Design review: a 94-residue minibinder against FlgN

The target is the FlgN protein from Planctomycetota, in a sequence that may be one domain of it.

Target sequence: MSSPADAASLLERHFLEVRARLLEVGATLDRLERASGSVTDDPRAEQLAEALKILTDQEGQRAERLQRLFSQPYDADWRTQLKV
Starting design: SLSAAEVDAAIEELTRELARALDARVEPWRQPGPVFVDPDAGSDGGAFISVPVLQSERGSVFLWLEFDEPRVLSERERRLVRGISNQIAALLAS

Backbone model:
Amino acid sequence: MSSPADAASLLERHFLEVRARLLEVGATLDRLERASGSVTDDPRAEQLAEALKILTDQEGQRAERLQRLFSQPYDADWRTQLKV
Amino acid sequence: SLSAAEVDAAIEELTRELARALDARVEPWRQPGPVFVDPDAGSDGGAFISVPVLQSERGSVFLWLEFDEPRVLSERERRLVRGISNQIAALLAS
């Protein structure tokens, strides 16, 4: 029935969802810029900058690279932190 | 109840079972906060699938499924993934 590799169909299906998320990201970044103080030294700000580079570069495998950027190996001590 | 070491060993065995059944590399990972759940994961032929296991405001655990070639998971394979994910979630809740 459907072709899984048809880019036009995928874009049609997902365009509005992707657009909404991009607008939310933009609004949040604008809010950070207008707020008092600075997050220049916050490692999460560097993670966001790197994520944006991943989204726009030519390398592909973007979902995997983003997942690795935001993730840590599982370990036993994490379970204790989760329950607290 | 199981010790932390016993829970870790059980999770490792479950991930090896899934890796063998799918011919994939399977690893548990975590990240702060909730993760997006892709309802179509595995249906469109990707080489990387992220499967949520446990989600909370404090953090989430998921499995990375990585294949040498793009793979469309069958309904049976998706049921296996869900079953093993549920078993891991139960171990984490203990």
């Amino acid at each position: 029935m459907s072709s899984p590799a048809d880019a036009a169909s995928l874009l049609e299906r997902h365009f509005l969802e992707v657009r909404a998320r991009l607008l939310e990201v933009g609004a949040t970044l604008d809010r950070l810029e207008r707020a008092s103080g600075s997050v220049t030294d916050d490692p999460r700000a560097e993670q966001l900058a790197e994520a944006l580079k991943i989204l726009t570069d030519q390398e592909g495998q973007r979902a995997e690279r983003l997942q690795r950027l935001f993730s840590q190996p599982y370990d036993a001590d994490w379970r204790t932190q989760l329950k607290v | 109840s199981l010790s932390a070491a016993e829970v870790d060993a059980a999770i490792e065995e479950l991930t090896r079972e899934l890796a063998r059944a799918l011919d994939a590399r399977v690893e548990p990972w975590r990240q702060p906060g909730p993760v997006f759940v892709d309802p179509d994961a595995g249906s469109d032929g990707g080489a990387f699938i992220s499967v949520p296991v446990l989600q909370s405001e404090r953090g989430s655990v998921f499995l990375w499924l990585e294949f040498d070639e793009p793979r469309v998971l069958s309904e049976r394979e998706r049921r296996l993934v869900r079953g093993i994910s549920n078993q891991i979630a139960a171990l984490l809740a203990s």

Every structure and every binding outcome described here is a computed estimate, and only experiments could confirm it.

With W29D and F36I in place, the binder appears to underperform the starting design, which was the first running best; the predicted loss was plain, and neither change was kept. W29 sat in the binder's first strand and F36 in the loop that follows. The first traded a large aromatic for a small acid, the second an aromatic for a smaller aliphatic. Neither the starting design nor this one was placed on the target with any certainty, so no contacts explain the result.

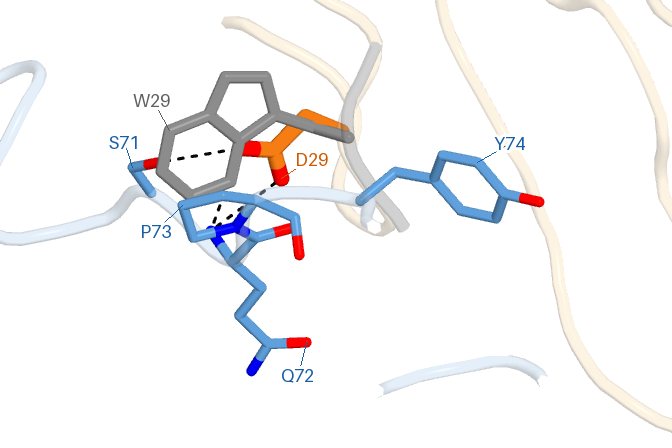
W29D on the binder, with the old side chain in gray, the new one in orange and target residues S71, Q72, P73 and Y74 in blue; the old binder is laid onto the new pose. Here and below, any dashes link polar atoms that lie close in one sampled model; some don't hold up in repeat predictions, and the text doesn't count them.

There is reason to expect that D8M makes binding to the target neither stronger nor weaker, so the running best stayed as it was. Position 8 lies in the binder's first helix, and the substitution replaced a charged side chain with a longer, greasy one. Again the model settled on no reliable docking for either version, so what D8 or M8 did at the interface can't be read from the contacts.

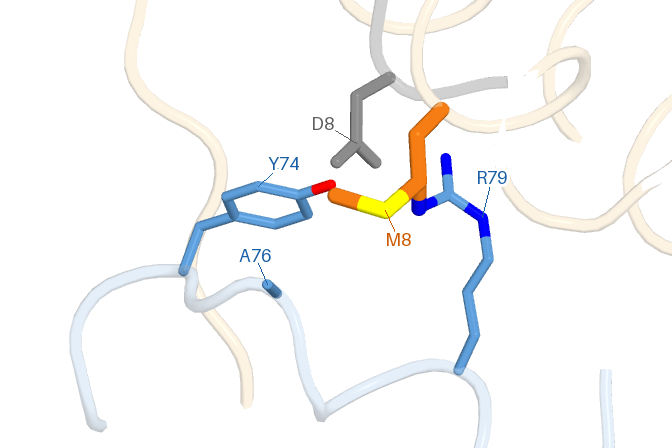
D8M on the binder, with target residues Y74, A76 and R79.

Model says W29Q and L54R strengthen the interface with the target, by a plain margin. Both were kept, giving a new running best. The binder now had a credible predicted placement. Q29, in strand 1, lightly contacted target residues R68, S71, Q72, P73 and Y74, while R54, in strand 2, grazed the target's W78. An uncharged polar side chain plausibly suits the mostly polar stretch facing position 29, though the two substitutions came together and neither can be credited alone.

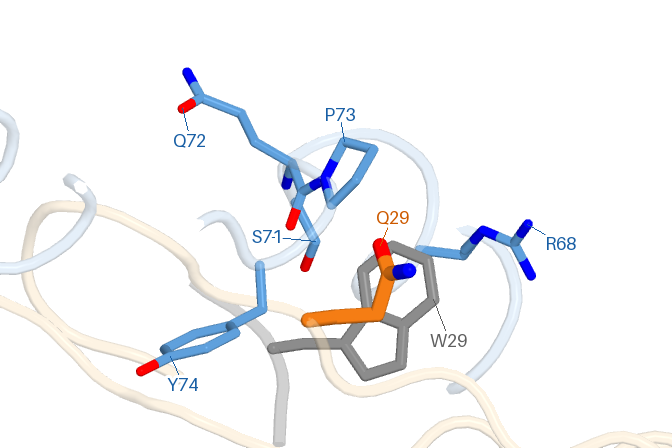
W29Q on the binder, with target residues R68, S71, Q72, P73 and Y74.

Entry for R30Q and G59A; relative to the running best, predicted binding deteriorates by a large margin, and both were dropped. In the running best, R30 in strand 1 hydrogen-bonded to the target's Q72, backbone to backbone as well as through a further bond, and lay against Q72 and W78. G59, in strand 3, only just met the target's L82. With both residues changed, the predicted docking was lost. The old contacts show what was at stake but not which substitution was responsible.

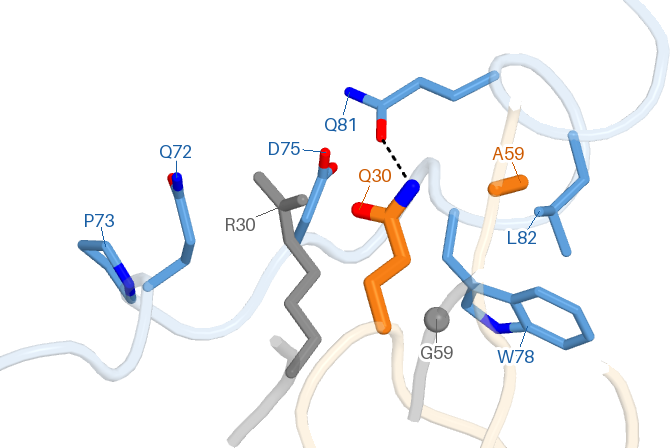
R30Q and G59A on the binder, with target residues Q72, P73, D75, W78, Q81 and L82.

Looked at G59A and W64M today. Predicted call: does nothing to binding, so the running best stood. Both positions are in strand 3. A59 now rested on the target's W78, and M64 lay against the target's Q67 and R68, where W64 had covered E64 and R68. The binder's E66 gained a salt bridge with R68. Against that, Q31 lost its packing on F70, and the backbones of A47 and F48 lost their hydrogen bonds to Q61. The gains and losses may simply have offset each other.

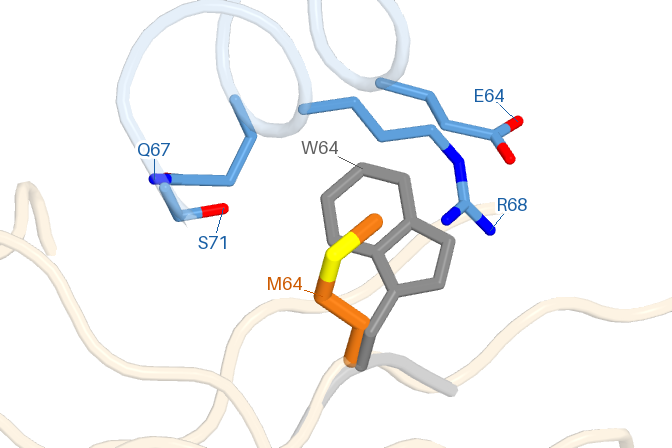
W64M on the binder, with target residues E64, Q67, R68 and S71; the old binder is laid onto the new pose.

With Q31R and R54M in place, the binder appears to underperform the running best by a wide predicted margin, and neither was kept. Q31, in strand 1, had packed on the target's F70 and S71; R54, in strand 2, had only a slight contact with W78. One substitution added a positive charge and the other removed one. No dependable placement survived, so the contacts can't divide the blame between them.

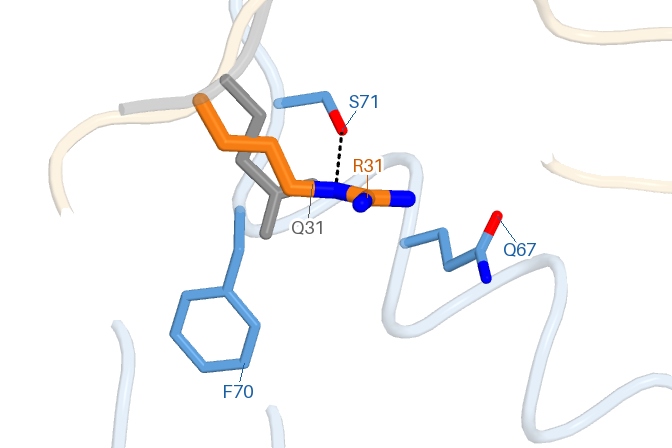
Q31R on the binder, with target residues Q67, F70 and S71.

There is reason to expect that Q29H and A47N make binding to the target neither stronger nor weaker; the running best was unchanged. In strand 1, H29 packed on the target's S71, Q72 and P73, a firmer hold on fewer residues than Q29 had. In the loop, N47 lightly met Q61 and E64, but the backbone hydrogen bond from A47 to Q61 was gone. Elsewhere W64 picked up S71, and E66 gained a salt bridge with R68 while E27 lost its own. F48 let go of Q61 altogether. Here too, the contacts gained and lost look roughly balanced.

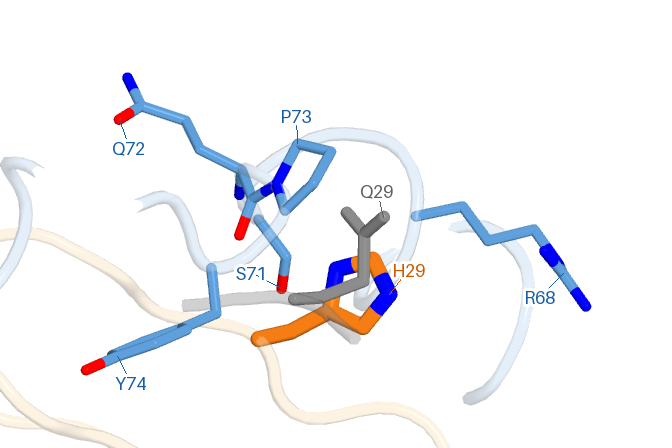
Q29H on the binder, with target residues R68, S71, Q72, P73 and Y74.

Model says E27Y and F48R weaken the interface with the target, and heavily, so both were set aside. E27, in strand 1, had formed a salt bridge with the target's R68. F48, in strand 2, had packed on Q61 and reached it with a backbone hydrogen bond. Tyrosine carries no negative charge to pair with R68, which may be part of the reason. The changed binder had no trustworthy docking, and the share owed to F48R remains unknown.

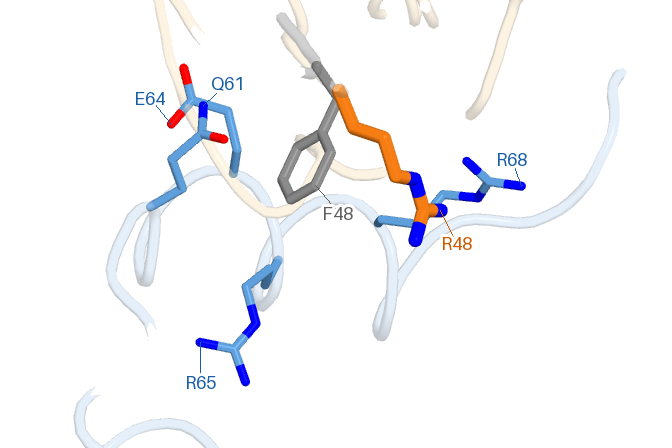
F48R on the binder, with target residues Q61, E64, R65 and R68; the variant is laid onto the earlier design's pose.

Entry for P32A; relative to the running best, predicted binding deteriorates, plainly, and the proline stayed. P32 sits in strand 1, and its only contact was a light one with the target's F70. With alanine there, the model no longer placed the binder convincingly. So slight a contact doesn't account for the loss.

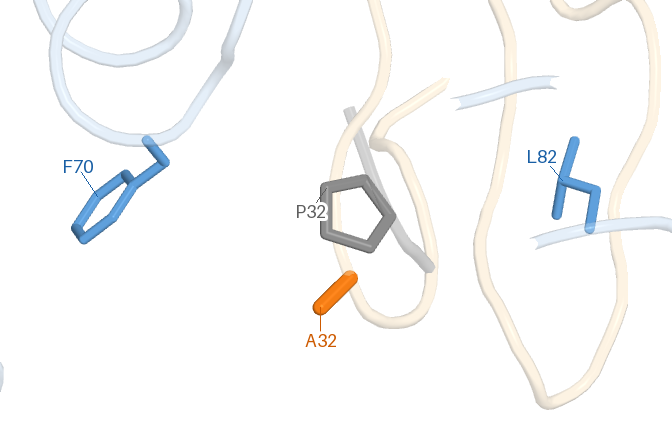
P32A on the binder, with target residues F70 and L82.

Looked at R30Q and P32A today. Predicted call: enhances binding, by a plain margin, and both were carried forward into a new running best. Q30 kept the backbone pairing with the target's Q72. Its side chain hydrogen-bonded to the backbone of D75, it formed another hydrogen bond with Q81, and it packed on Q72, P73, Y74, W78 and L82. A32 made only a light contact with L82. V61 gained packing on Y74 and W64 on Q67, while A47 and F48 lost their backbone bonds to Q61, and R54 came close to the like-charged R79. A neutral, polar side chain probably suits this mixed pocket better than arginine did. Still, P32A alone had lost ground and R30Q had failed beside G59A, so the gain belongs to the pair.

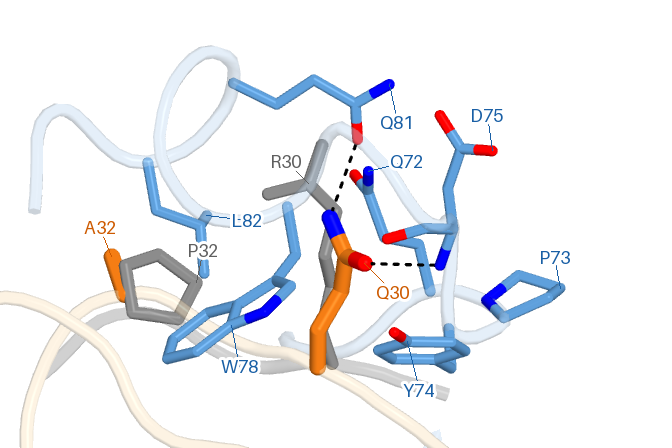
R30Q and P32A on the binder, with target residues Q72, P73, Y74, D75, W78, Q81 and L82.

With D8Y and L92M in place, the binder appears to underperform the running best, by a large predicted margin, and both were rejected. D8, in helix 1, had packed on the target's A76. L92, in helix 2, had packed on Y74 and given a backbone hydrogen bond to R79. A bulky tyrosine may crowd the small A76, but the docking fell apart with both changes present, and nothing separates their effects.

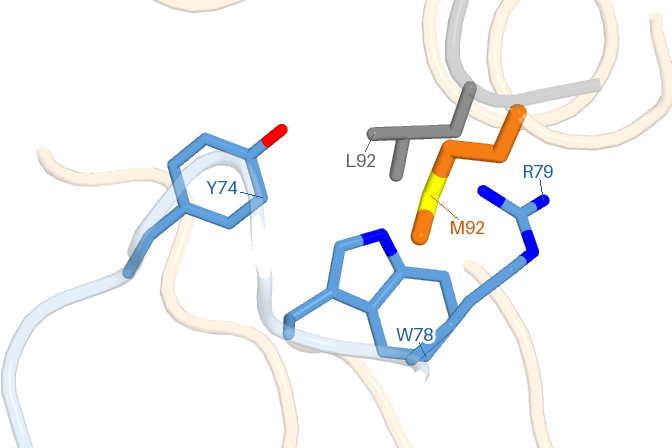
L92M on the binder, with target residues Y74, W78 and R79; the variant is laid onto the earlier design's pose.

There is reason to expect that D8G and Q30N make binding to the target much weaker, and the running best held. Glycine at position 8 gave up the side chain that had met A76. Asparagine at position 30 kept the same chemical group as glutamine on a shorter side chain. Q30 had been bonding to D75 and Q81 while packing on five target residues, and the shorter residue may not have reached as far. No reliable placement remained to test that, and D8G may have contributed.

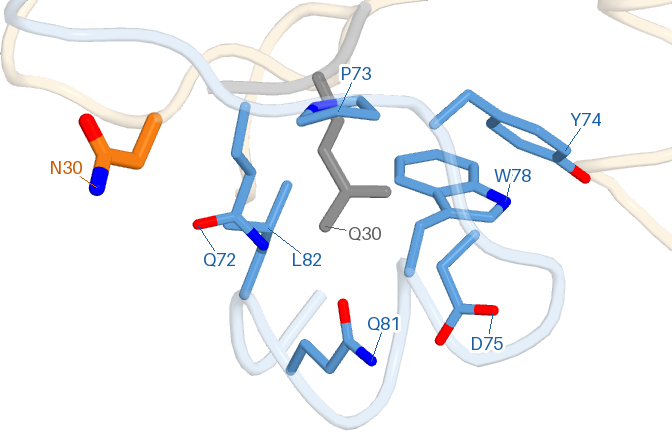
Q30N on the binder, with target residues Q72, P73, Y74, D75, W78, Q81 and L82; the variant is laid onto the earlier design's pose.

Model says Q29W and Q30R weaken the interface with the target, plainly, so both glutamines stayed. W29 packed on the target's R68, S71, Q72 and P73 but gave up the hydrogen bond Q29 had made to S71. R30 held the backbone pairing with Q72 and packed on Q72, Y74 and W78, yet lost the bonds to D75 and Q81 and the packing on P73 and L82. The binder's I11 also let go of Y74. There were gains too: F36 packed on A63, the backbone of A47 bonded to Q61, and Q31 exchanged packing on S71 for a hydrogen bond to it. The lost polar bonds probably outweighed the added aromatic surface.

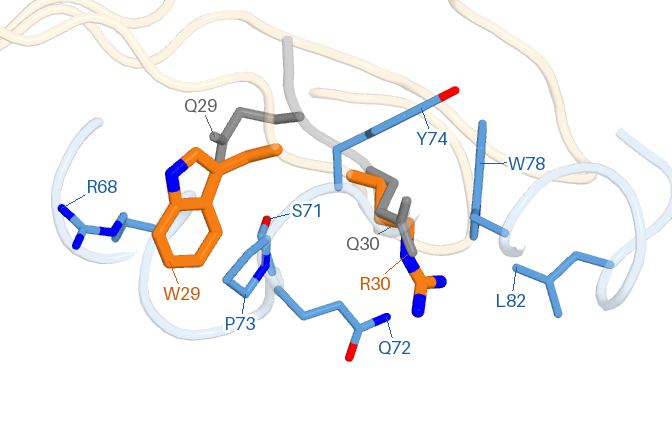
Q29W and Q30R on the binder, with target residues R68, S71, Q72, P73, Y74, W78 and L82.

Entry for Q30S and F48K; relative to the running best, predicted binding deteriorates by a large margin, and neither was kept. Serine is much smaller than glutamine and would be hard pressed to cover the same set of target residues around D75, W78 and Q81. F48 had been packing on the target's E64, and lysine replaced its aromatic ring with a charged chain. The predicted docking disappeared, leaving the two effects entangled.

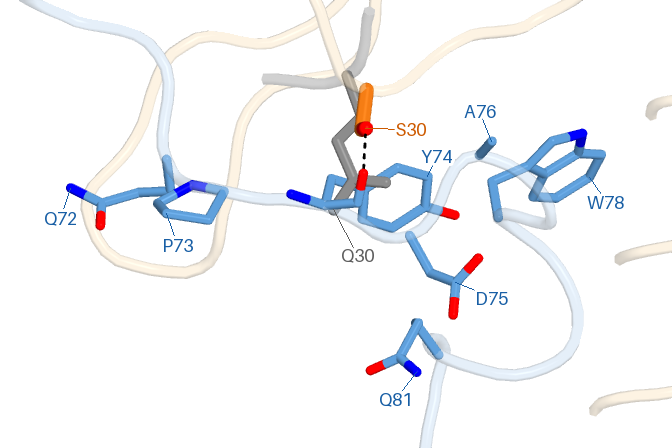
Q30S on the binder, with target residues Q72, P73, Y74, D75, A76, W78 and Q81.

Looked at S43R and E66K today. Predicted call: enhances binding, plainly, and both joined the running best. Position 43, in a loop, had no steady contact with the target before or after. In strand 3, E66 had formed a salt bridge with the target's R68 while sitting close to the like-charged E64. K66 instead packed on E64 and formed a salt bridge with it. Turning a repulsion into an attraction is a likely reason for the gain, though no variant tested E66K without S43R.

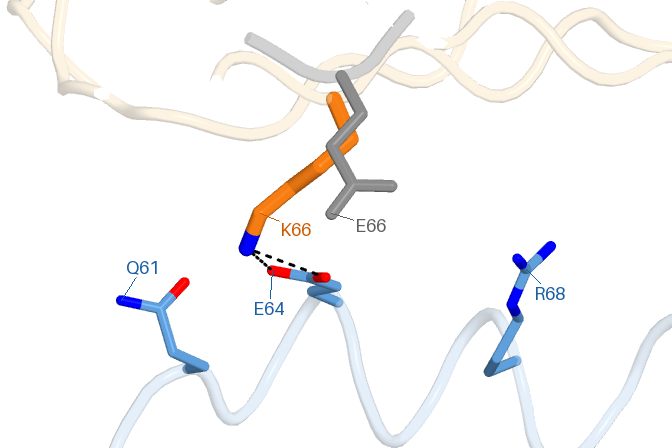
E66K on the binder, with target residues Q61, E64 and R68.

With F62H in place, the binder appears to underperform the running best, by a plain predicted margin, and phenylalanine was retained. F62, in strand 3, had packed on the target's Q67 and S71. H62 made a hydrogen bond to S71 but lost that packing, and S50 only partly filled in by packing on Q67. The more polar ring probably gave up more contact than its one bond returned.

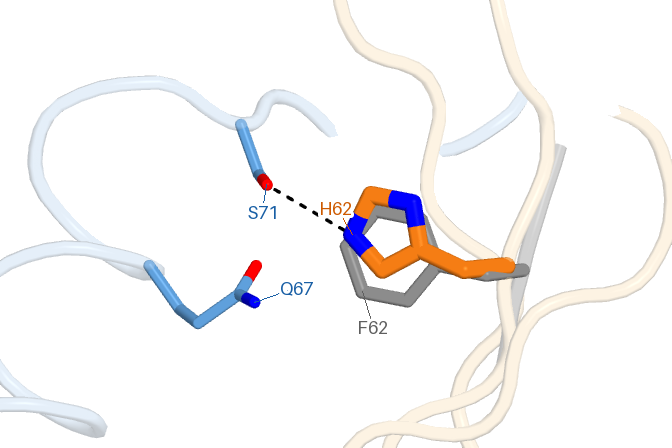
F62H on the binder, with target residues Q67 and S71.

There is reason to expect that E27R and Q29G make binding to the target far weaker, and both were discarded. E27 had held the target's R68 in a salt bridge, and Q29 had hydrogen-bonded to S71. Arginine at position 27 would set a positive charge against another, and glycine has no side chain to stand in for glutamine's. Either could have cost the binder its predicted placement, which was gone.

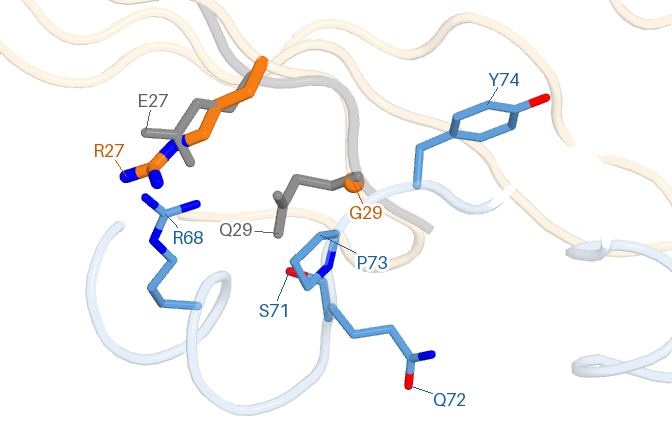
E27R and Q29G on the binder, with target residues R68, S71, Q72, P73 and Y74; the variant is laid onto the earlier design's pose.

Model says P28I weakens the interface with the target, by a large margin, so the proline stayed. Position 28 is in strand 1. I28 kept everything P28 had done at the interface, both the backbone pairing with the target's Y74 and the packing on it. The only changes were elsewhere: Q30 lost its packing on L82, and R54 no longer sat close to R79. Those shifts are too small to explain the size of the drop.

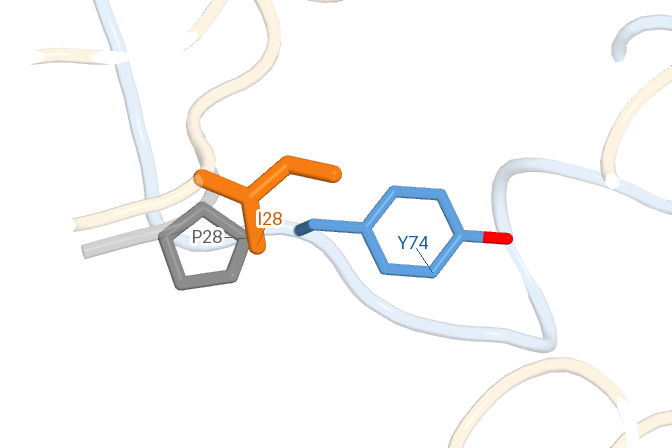
P28I on the binder, with target residue Y74.

Entry for W64M; relative to the running best, predicted binding improves, plainly, and the methionine was carried forward. In strand 3, W64 had packed on the target's E64 and R68. M64 kept R68 and took up Q67 in place of E64. A slimmer, unbranched side chain may fit this patch better than a bulky indole. The substitution was made alone, so the gain is its own in this background; the earlier test beside G59A, before K66 was present, had shown no net change.

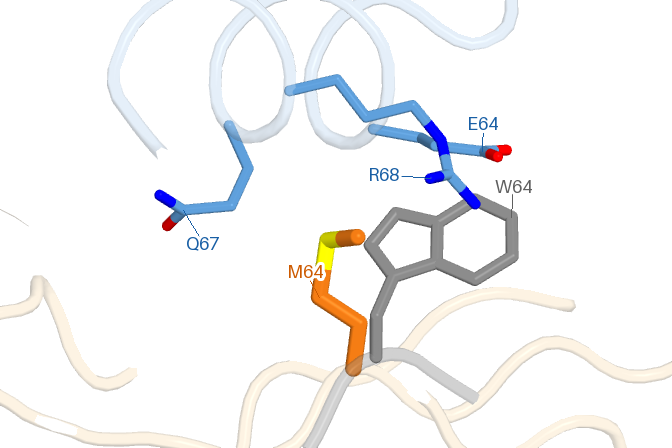
W64M on the binder, with target residues E64, Q67 and R68.

That last design was the overall best, predicted to bind far better than the start, with a confidently modelled interface. It carries W29Q, R30Q, P32A, S43R, L54R, W64M and E66K.

Final design: SLSAAEVDAAIEELTRELARALDARVEPQQQAGPVFVDPDAGRDGGAFISVPVRQSERGSVFLMLKFDEPRVLSERERRLVRGISNQIAALLAS

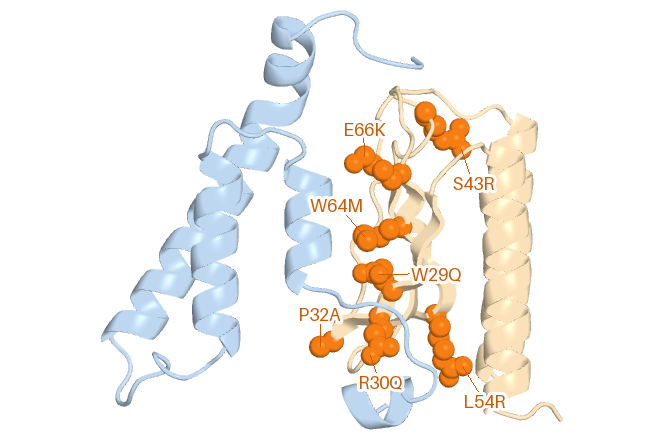
The whole final complex, with the target in pale blue, the binder in pale orange and the side chains that differ from the starting design as orange spheres.

The predictions favor a binder that lays its first strand along the target's S71 to Y74 and uses its other strands to cover the neighboring helices. Position 30 carries the most contacts, and glutamine is the best supported choice: it reaches Q72, D75, W78 and Q81 together. Arginine, asparagine and serine all fared worse there once glutamine was in place, though always with a second substitution. Position 29 wants a neutral polar side chain. Glutamine bonds to S71 and histidine was tolerated in a pair, while aspartate, tryptophan and glycine appeared only in losing pairs.

Position 27 should stay acidic to hold the target's R68, and position 66 should be basic to meet E64. Keep proline at 28, even though the contacts don't say why. Q31 is worth keeping for its contacts with Q67 and S71.

On the second and third strands, the target favors aromatic packing from F48 and F62 around A63, E64, Q67 and S71, with V61 against Y74 and W78. Methionine is the better choice at 64. I11 and L92 add greasy contact with Y74, and R54 packs on W78 despite sitting near R79.

Avoid placing positive charge against R68, shortening residue 30, or giving up the aromatic rings at 48 and 62; the evidence on 48 comes only from paired changes. Be wary, too, of judging a substitution outside its context: P32A was predicted to hurt alone but was part of a gain beside Q30.